# Antibody Fv variants against a Clostridium acylphosphatase

The target is acylphosphatase from Clostridium, a small enzyme that hydrolyzes acyl phosphates. The site consists mostly of beta strands, with a few adjoining loop residues.

Target sequence: MVRYYIIVDGRVQGVGFRFFCTMTARKYDLTGWVRNMENGMVEMEVQGDDSSITKYIKDIKKGNRFIRVDELYQKKIEILPNERTFTEKY

Starting Fv: VH: QVQLQESGPGLVKPSETLSLTCTVSGFYDPGHRKHWVRQAPGKGLEWLGVIRVFSGTFYNTPFTSRLTISVDTSKNQFSLKLSSVTAADTAVYYCARTKLTRFSHWGQGTLVTVSS VL: EIVLTQSPDFQSVTPKEKVTITCRASQSVPEFLHWYQQKPDQSPKLLIKHVSERQSGIPSRFSGSGSGTDFTLTINSLEAEDAATYYCQQFVGSTYTFGQGTKLEIK

Structure prediction before any mutation:
Amino acid sequence: MVRYYIIVDGRVQGVGFRFFCTMTARKYDLTGWVRNMENGMVEMEVQGDDSSITKYIKDIKKGNRFIRVDELYQKKIEILPNERTFTEKY
Amino acid sequence: QVQLQESGPGLVKPSETLSLTCTVSGFYDPGHRKHWVRQAPGKGLEWLGVIRVFSGTFYNTPFTSRLTISVDTSKNQFSLKLSSVTAADTAVYYCARTKLTRFSHWGQGTLVTVSS
Amino acid sequence: EIVLTQSPDFQSVTPKEKVTITCRASQSVPEFLHWYQQKPDQSPKLLIKHVSERQSGIPSRFSGSGSGTDFTLTINSLEAEDAATYYCQQFVGSTYTFGQGTKLEIK
């Protein structure tokens, strides 16, 4: 069980990226949140099994036809106990 | 290889508009964040603002009323206009590009003197 | 708004010495803290990214550390070519902030 803070830059706002992150997080049973930043980046926290987070990060970096991830930074942070959902924040 | 080059007048009269252009050679991605940073003689670096096509502009608070940053994608250029200049605006002006949160590429800088 | 305060403002140093430069943020901030070297009449050059990660091509004598509000740049066994001004830089809330700079001169 690990938790990461992640910032992503690229073509990641207005292209369905938060929804994509949410669905991908649920696919791997991850909890956390994702939010657009005012500067056009997207920030998130993701928590779950280490191998599942590795797969999650690989999938979001791959993006899709509309989403282009140019740069990603991740930092391990403390676990948040009793977190059960992955939500979009506004 | 990405390279940045500032160009524009080296002398500007008080109360007029300082205007500079940065030309980007090599790969130009409109999604890259493009910045202006200045350095008054003998002083430190001062961030002025940033432009990105998909998210617009952000200016450092003291400059919000005087500063305009714009982009011309057809020429691989972005520009700075600083209105109502005074001697306090005398500085070396750099154009720069960030990767995520850090400045990865800088122009050579151009000195602009505000003097009568 | 975050203020970054470097210490010292100026230091005269002897080659081969260990030099430590500090950067203090006015409040605890994310670890998007970076260090730049600026030689006379040159543009800044990135040295250390994300607190402690050396940029490609930077000599191993440069290292960074810290967390929270207190960060350091260390030069182990200073060389004459390291005479320069050093800046820390932080990213917070869509803005970029530089420390005031630390000038190193060789005795």
């Amino acid at each position: 069980m690990v938790r990461y803070y992640i910032i992503v830059d690229g073509r990641v706002q207005g292209v369905g990226f938060r929804f994509f992150c949410t669905m991908t997080a649920r696919k791997y049973d991850l909890t956390g949140w994702v939010r657009n930043m005012e500067n056009g980046m997207v920030e998130m926290e993701v928590q779950g099994d280490d191998s599942s987070i590795t797969k999650y990060i690989k999938d979001i970096k791959k993006g899709n036809r509309f989403i282009r991830v140019d740069e990603l930074y991740q930092k391990k942070i403390e676990i948040l106990p009793n977190e059960r959902t992955f939500t979009e924040k506004y | 290889q990405v390279q940045l080059q500032e160009s524009g007048p080296g002398l500007v009269k008080p109360s007029e508009t300082l205007s500079l252009t940065c030309t980007v050679s090599g790969f130009y991605d409109p999604g890259h964040r493009k910045h202006w940073v200045r350095q008054a003689p003998g002083k430190g670096l001062e961030w002025l603002g940033v432009i990105r096509v998909f998210s617009g502009t952000f200016y450092n608070t003291p400059f919000t009323s005087r500063l305009t940053i714009s982009v011309d994608t057809s020429k691989n250029q972005f520009s700075l206009k600083l209105s109502s200049v005074t001697a306090a605006d005398t500085a070396v002006y750099y154009c720069a590009r960030t990767k995520l949160t850090r400045f990865s590429h800088w122009g050579q800088g151009t000195l602009v003197t505000v003097s009568s | 708004e975050i203020v970054l305060t470097q210490s010292p403002d100026f230091q005269s140093v002897t080659p081969k010495e260990k030099v430590t430069i500090t950067c203090r943020a006015s409040q605890s901030v994310p670890e998007f803290l970076h260090w730049y070297q600026q030689k006379p009449d040159q543009s800044p050059k990135l040295l250390i990214k994300h607190v402690s990660e050396r940029q490609s091509g930077i000599p191993s004598r440069f290292s960074g550390s810290g967390s929270g509000t207190d960060f350091t740049l260390t030069i182990n066994s200073l060389e004459a070519e390291d005479a320069a001004t050093y800046y820390c830089q932080q990213f917070v809330g869509s803005t970029y902030t530089f420390g005031q700079g630390t000038k190193l001169e060789i005795k």

Antibody residues carry H: or L: for the heavy or light chain and are numbered sequentially along each chain, while target residues have no prefix. The site has a hydrophobic patch (Y5, I7, M37, M41, Y73), a polar turn (E38, N39) and charged flanks (D9, R11, R68, D70, E71, K75).

All structures and binding effects are computed, not measured. Each mutant is compared with the baseline, the best design up to that point.

## H:S55->L

Predicted binding is essentially unchanged with H:S55->L, so the starting design remains the baseline. Serine and leucine both only graze N39 and G40 from CDR-H2, which suggests that the added bulk finds little to cover.

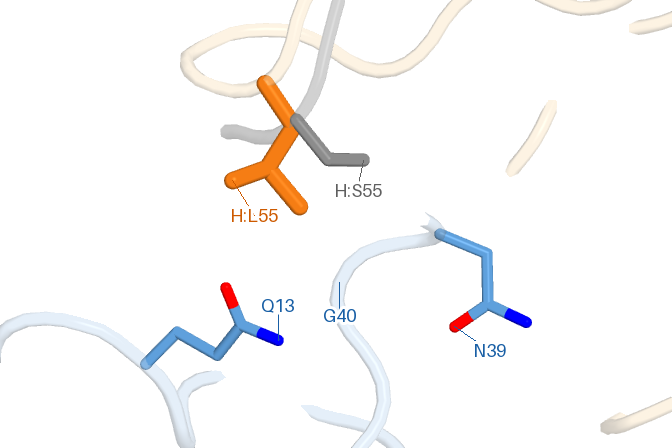
H:S55->L near Q13, N39 and G40, with the old side chain in gray, the new one in orange and target residues in blue. Dashes in these pictures mark polar contacts in a single prediction; the description keeps to bonds found in a majority of the models.

## L:F32->N

L:F32->N sharply reduces predicted binding and is dropped. The CDR-L1 phenylalanine lies against Y5, I7 and Y73, a surface that a small polar amide probably suits poorly. The mutant cannot be placed reliably on the target, so its contacts are unknown.

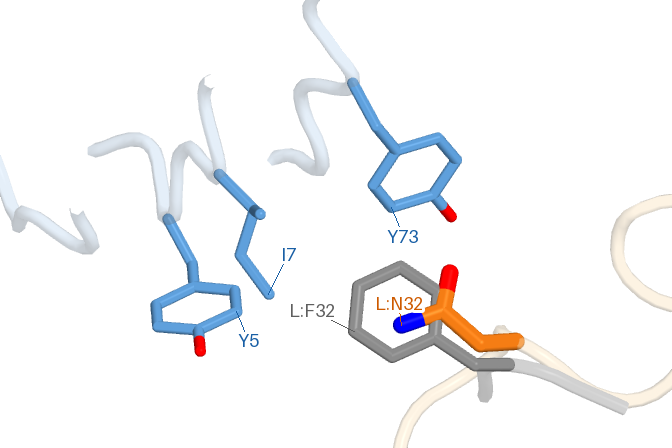
L:F32->N with Y5, I7 and Y73, the mutant superimposed on the baseline pose.

## L:P30->H

Predicted affinity is higher with L:P30->H, which becomes the baseline. Neither residue touches the target consistently, so the effect may be indirect, perhaps through releasing proline's constraint on CDR-L1.

Elsewhere, H:T101 meets M41, L:E31 meets Y73, and the L:F91 backbone hydrogen-bonds to N39. Packing of H:R33 against M41 and of H:F58 against E38 is lost, as is the H:L100 backbone bond to E71.

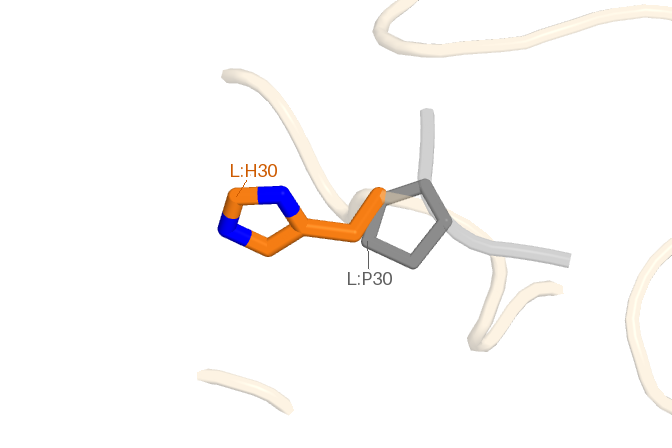
L:P30->H, with no target residue near enough to draw.

## L:E31->D + L:F32->L

Together, L:E31->D + L:F32->L improve predicted binding, and both are carried forward. In the baseline, the glutamate only rests against Y73. The shorter aspartate also hydrogen-bonds to it, lies against K75 and forms a salt bridge with that lysine. Leucine keeps the Y73 contact but gives up Y5 and I7.

The pose shifts: H:R33 regains M41, and H:R52 settles against G10 while nearing the like-charged R68. H:D29 leaves R68 and D70, and H:F54 leaves R11. The new polar contacts plausibly help, but neither change can be credited alone.

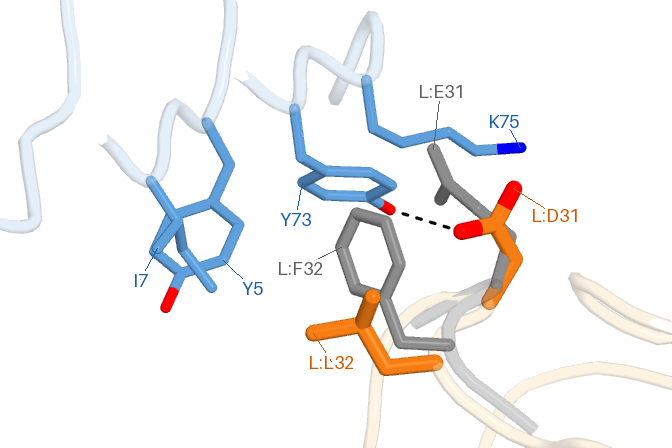
L:E31->D + L:F32->L with Y5, I7, Y73 and K75, the previous binder superimposed on the new pose.

## H:R52->Y + H:F54->S

Predicted affinity is lower for H:R52->Y + H:F54->S, and the baseline stands. Tyrosine touches D9 and G10 and hydrogen-bonds to D70, but lacks arginine's salt bridge to D70 and its bond to the G10 backbone. Serine hydrogen-bonds to R68, which phenylalanine only brushes, and L:D31 loses its packing against Y73. Removing a positive charge beside two aspartates is a likely cost, though the pair does not isolate it.

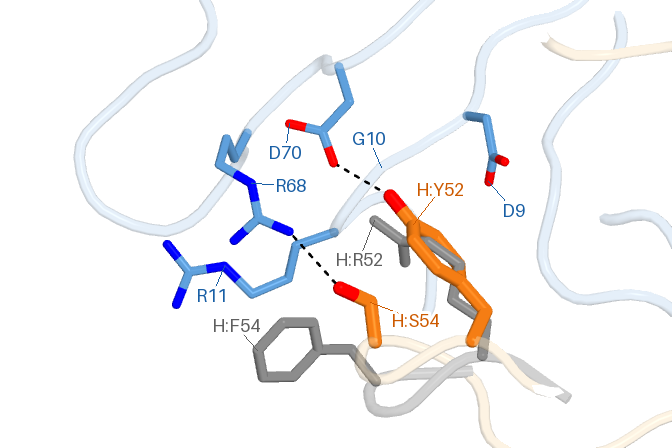
H:R52->Y + H:F54->S among D9, G10, R11, R68 and D70.

## H:F58->Y + L:Y96->W

With H:F58->Y + L:Y96->W, predicted binding is improved, and both changes join the baseline. H:Y58 keeps the ring's contacts with E38 and N39 and adds a hydrogen bond to E38. In CDR-L3, the larger tryptophan rests on M41, which tyrosine scarcely reaches. The hydrogen bond between L:S94 and N39 also switches from the target's backbone to the antibody's. Either change, or both, could account for the gain.

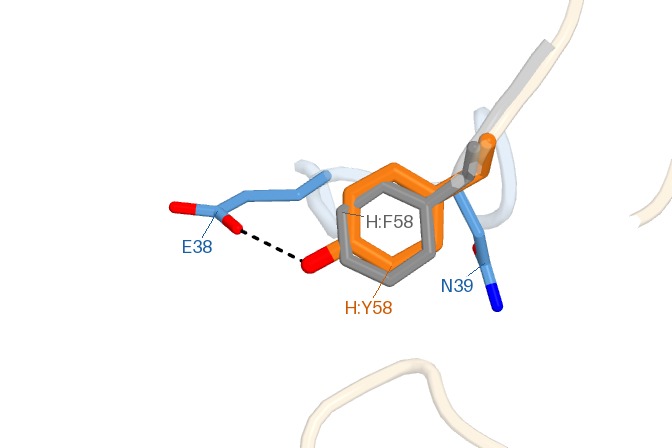
H:F58->Y beside E38 and N39.

## H:P30->D + L:S94->A

H:P30->D + L:S94->A leaves predicted binding about the same and is not kept. Neither H:P30 nor H:D30 holds a stable contact. Alanine loses serine's hydrogen bond to the E38 backbone, but keeps both the packing and the main-chain bond with N39 and also touches M37. The hydroxyl appears dispensable.

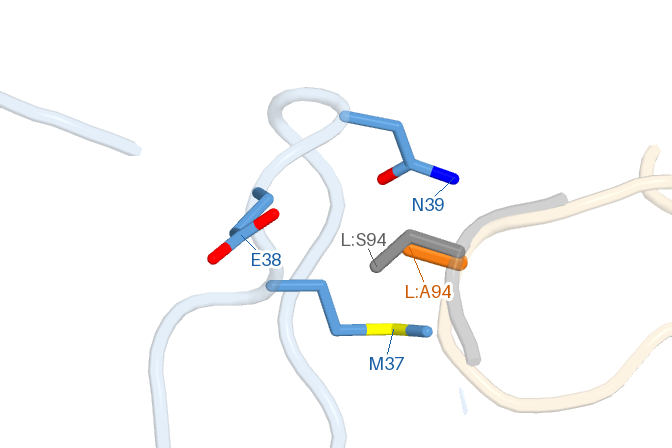
L:S94->A beside M37, E38 and N39.

## H:G56->L

Predicted affinity holds level with H:G56->L, so glycine stays. Neither residue engages the target consistently, which fits a position on the rim of the interface.

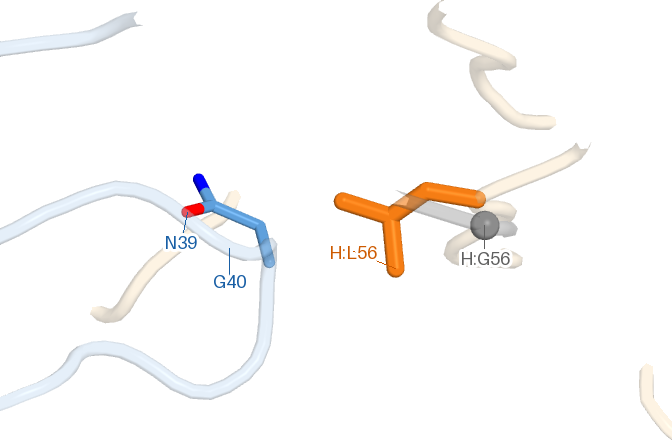
H:G56->L near N39 and G40.

## L:F91->Y + L:S94->A

Predicted binding is greatly reduced by L:F91->Y + L:S94->A, and the pair is discarded. L:F91 sits against I7, M37 and M41, whereas tyrosine keeps only M37 and hydrogen-bonds to N39. Alanine touches E38 but has none of serine's bonds to the turn.

L:L32 picks up I7, while H:R33 loses packing against D9 and H:R52 draws away from G10 and R68. Since L:A94 is tolerated in its earlier pairing, tyrosine is the likelier cause.

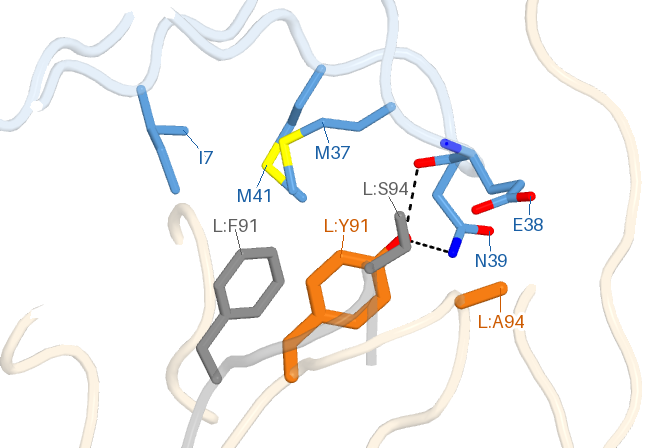
L:F91->Y + L:S94->A with I7, M37, E38, N39 and M41.

## H:G31->R + L:G93->N

H:G31->R + L:G93->N gives similar predicted affinity, and neither change is adopted. Where glycine has no lasting contact, arginine forms a salt bridge with D70 but also approaches R68, so attraction and repulsion may cancel. L:N93, like the glycine it replaces, has no steady partner.

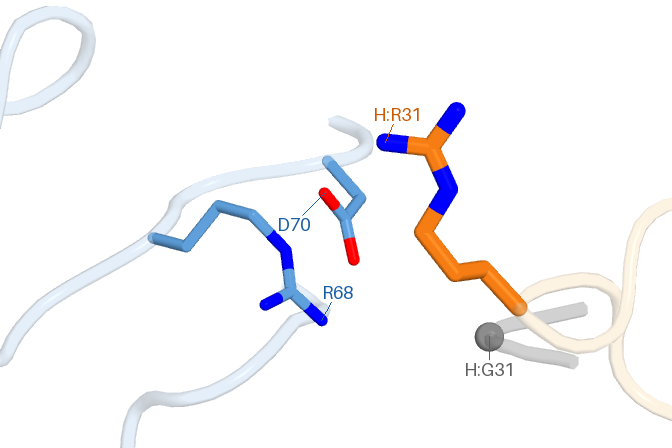
H:G31->R beside R68 and D70.

## L:F91->Y + L:G93->N

For L:F91->Y + L:G93->N, predicted affinity is far lower, and the baseline is retained. Tyrosine again trades I7 and M41 for hydrogen bonding to N39, while asparagine only skims E38. H:R33 and H:R52 again lose their packing against D9 and G10. New contacts from L:L32 to I7 and from L:S94 to E38 apparently cannot compensate.

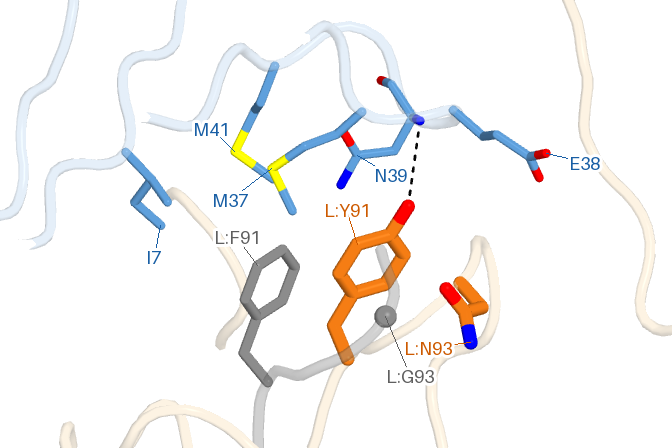
L:F91->Y + L:G93->N with I7, M37, E38, N39 and M41.

## H:R33->L + L:F91->M

H:R33->L + L:F91->M reduces predicted binding and is set aside. Arginine lies against D9 and M41, forms a salt bridge with D9 and hydrogen-bonds to the N39 backbone. Leucine hardly reaches D9 or M41. Methionine keeps M41 but loses I7 and M37.

H:R52 also lets go of G10, although L:S94 and L:W96 gain contacts at the turn. Both lost charge pairing and thinner hydrophobic cover may contribute.

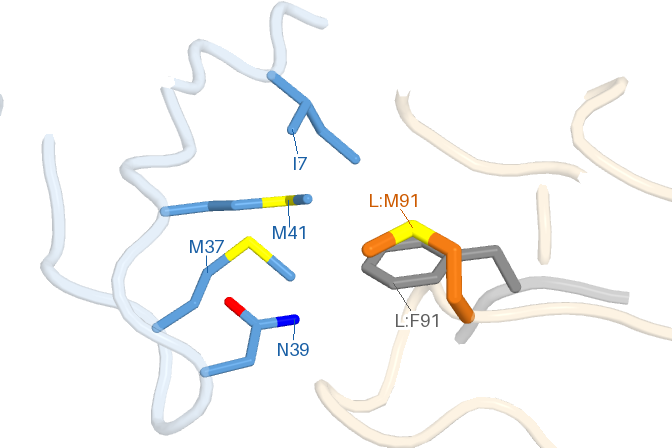
L:F91->M with I7, M37, N39 and M41.

## L:G93->N

On its own, L:G93->N leaves predicted binding effectively unchanged and is not carried forward. Neither residue makes a persistent contact. This points to tyrosine as the source of the loss in L:F91->Y + L:G93->N.

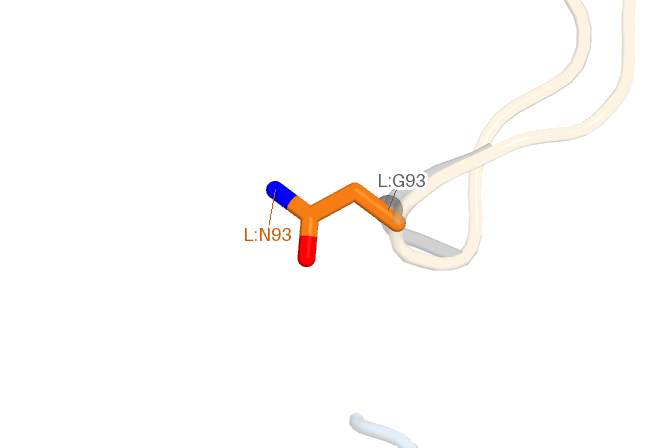
L:G93->N, with no target residue within drawing range.

## L:H30->M

Predicted affinity is much lower with L:H30->M, so histidine stays. In this baseline the histidine rests against Y5, and methionine does too. The contacts do not explain the loss.

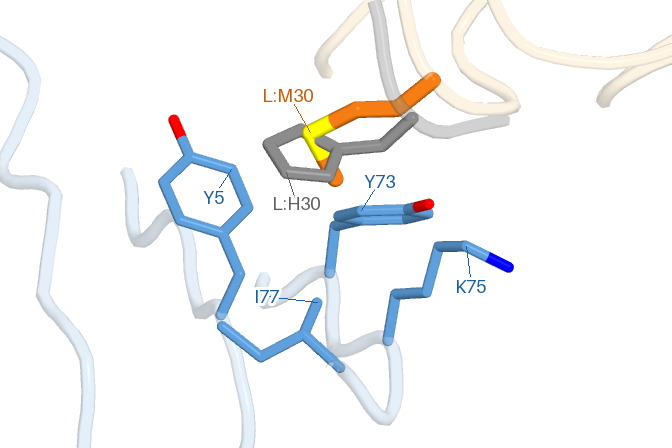
L:H30->M with Y5, Y73, K75 and I77.

## H:G56->L + L:F91->Y

Combining H:G56->L + L:F91->Y strongly reduces predicted binding, and neither is kept. H:L56 still has no stable contact. Tyrosine once more leaves I7 and M41 for N39, and the heavy-chain arginines lose packing against D9 and G10. H:L100 gains I7 and H:Y58 bonds to the E38 backbone, while H:D29 nears the like-charged D70.

Because H:G56->L alone is neutral, tyrosine is again implicated. Its hydroxyl probably favors a polar partner and draws the ring off the hydrophobic patch.

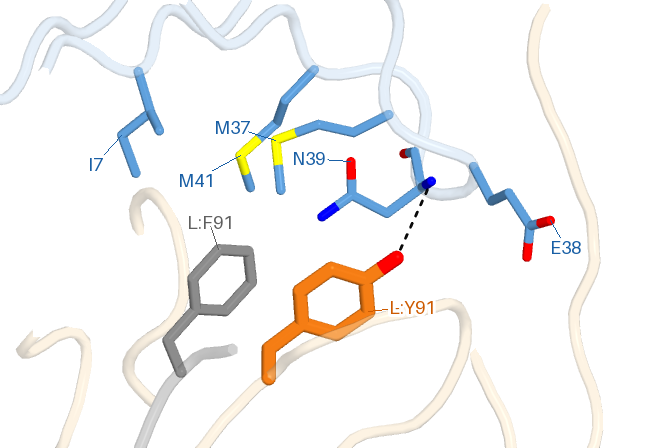
L:F91->Y with I7, M37, E38, N39 and M41.

## The resulting design and what the target wants

The best design carries L:P30->H + L:E31->D + L:F32->L + H:F58->Y + L:Y96->W. Its predicted binding is greatly improved over the start, and its interface is modelled with confidence.

Final Fv: VH: QVQLQESGPGLVKPSETLSLTCTVSGFYDPGHRKHWVRQAPGKGLEWLGVIRVFSGTYYNTPFTSRLTISVDTSKNQFSLKLSSVTAADTAVYYCARTKLTRFSHWGQGTLVTVSS VL: EIVLTQSPDFQSVTPKEKVTITCRASQSVHDLLHWYQQKPDQSPKLLIKHVSERQSGIPSRFSGSGSGTDFTLTINSLEAEDAATYYCQQFVGSTWTFGQGTKLEIK

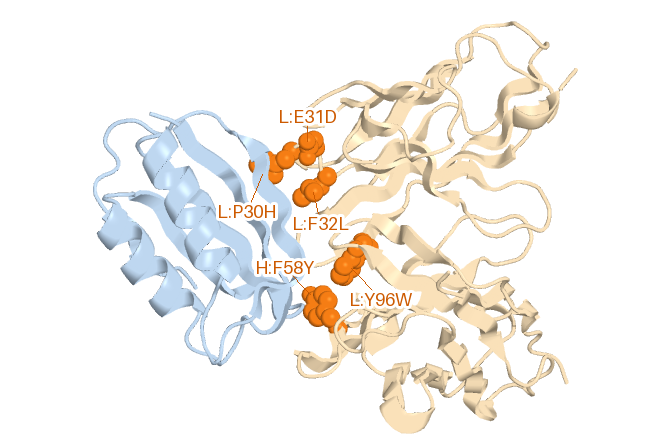
The whole final complex, with the target in pale blue, the binder in pale orange and side chains that differ from the start as orange spheres.

The predictions favor hydrophobic cover at the center of the site: L:F91 over I7, M37 and M41, L:W96 on M41, and L:L32 on Y73. H:L100, which no mutant tests, spans M41, E71 and Y73.

Around that center they favor complementary charge and hydrogen bonding. H:R33 pairs with D9, H:R52 with D9 and D70, and the short acid L:D31 with K75 while bonding to Y73. H:Y58 and the L:S94 backbone hold the turn at E38 and N39. Histidine is preferred at L:30, for reasons the contacts leave open.

The predictions argue most strongly against tyrosine at L:91, asparagine at L:32 and methionine at L:30. They also disfavor both pairs that remove an interface arginine. The changes tried at H:30, H:31, H:55, H:56, L:93 and L:94 appear tolerated but bring no predicted gain. Added hydrogen bonds seem worthwhile only where the central packing and salt bridges survive.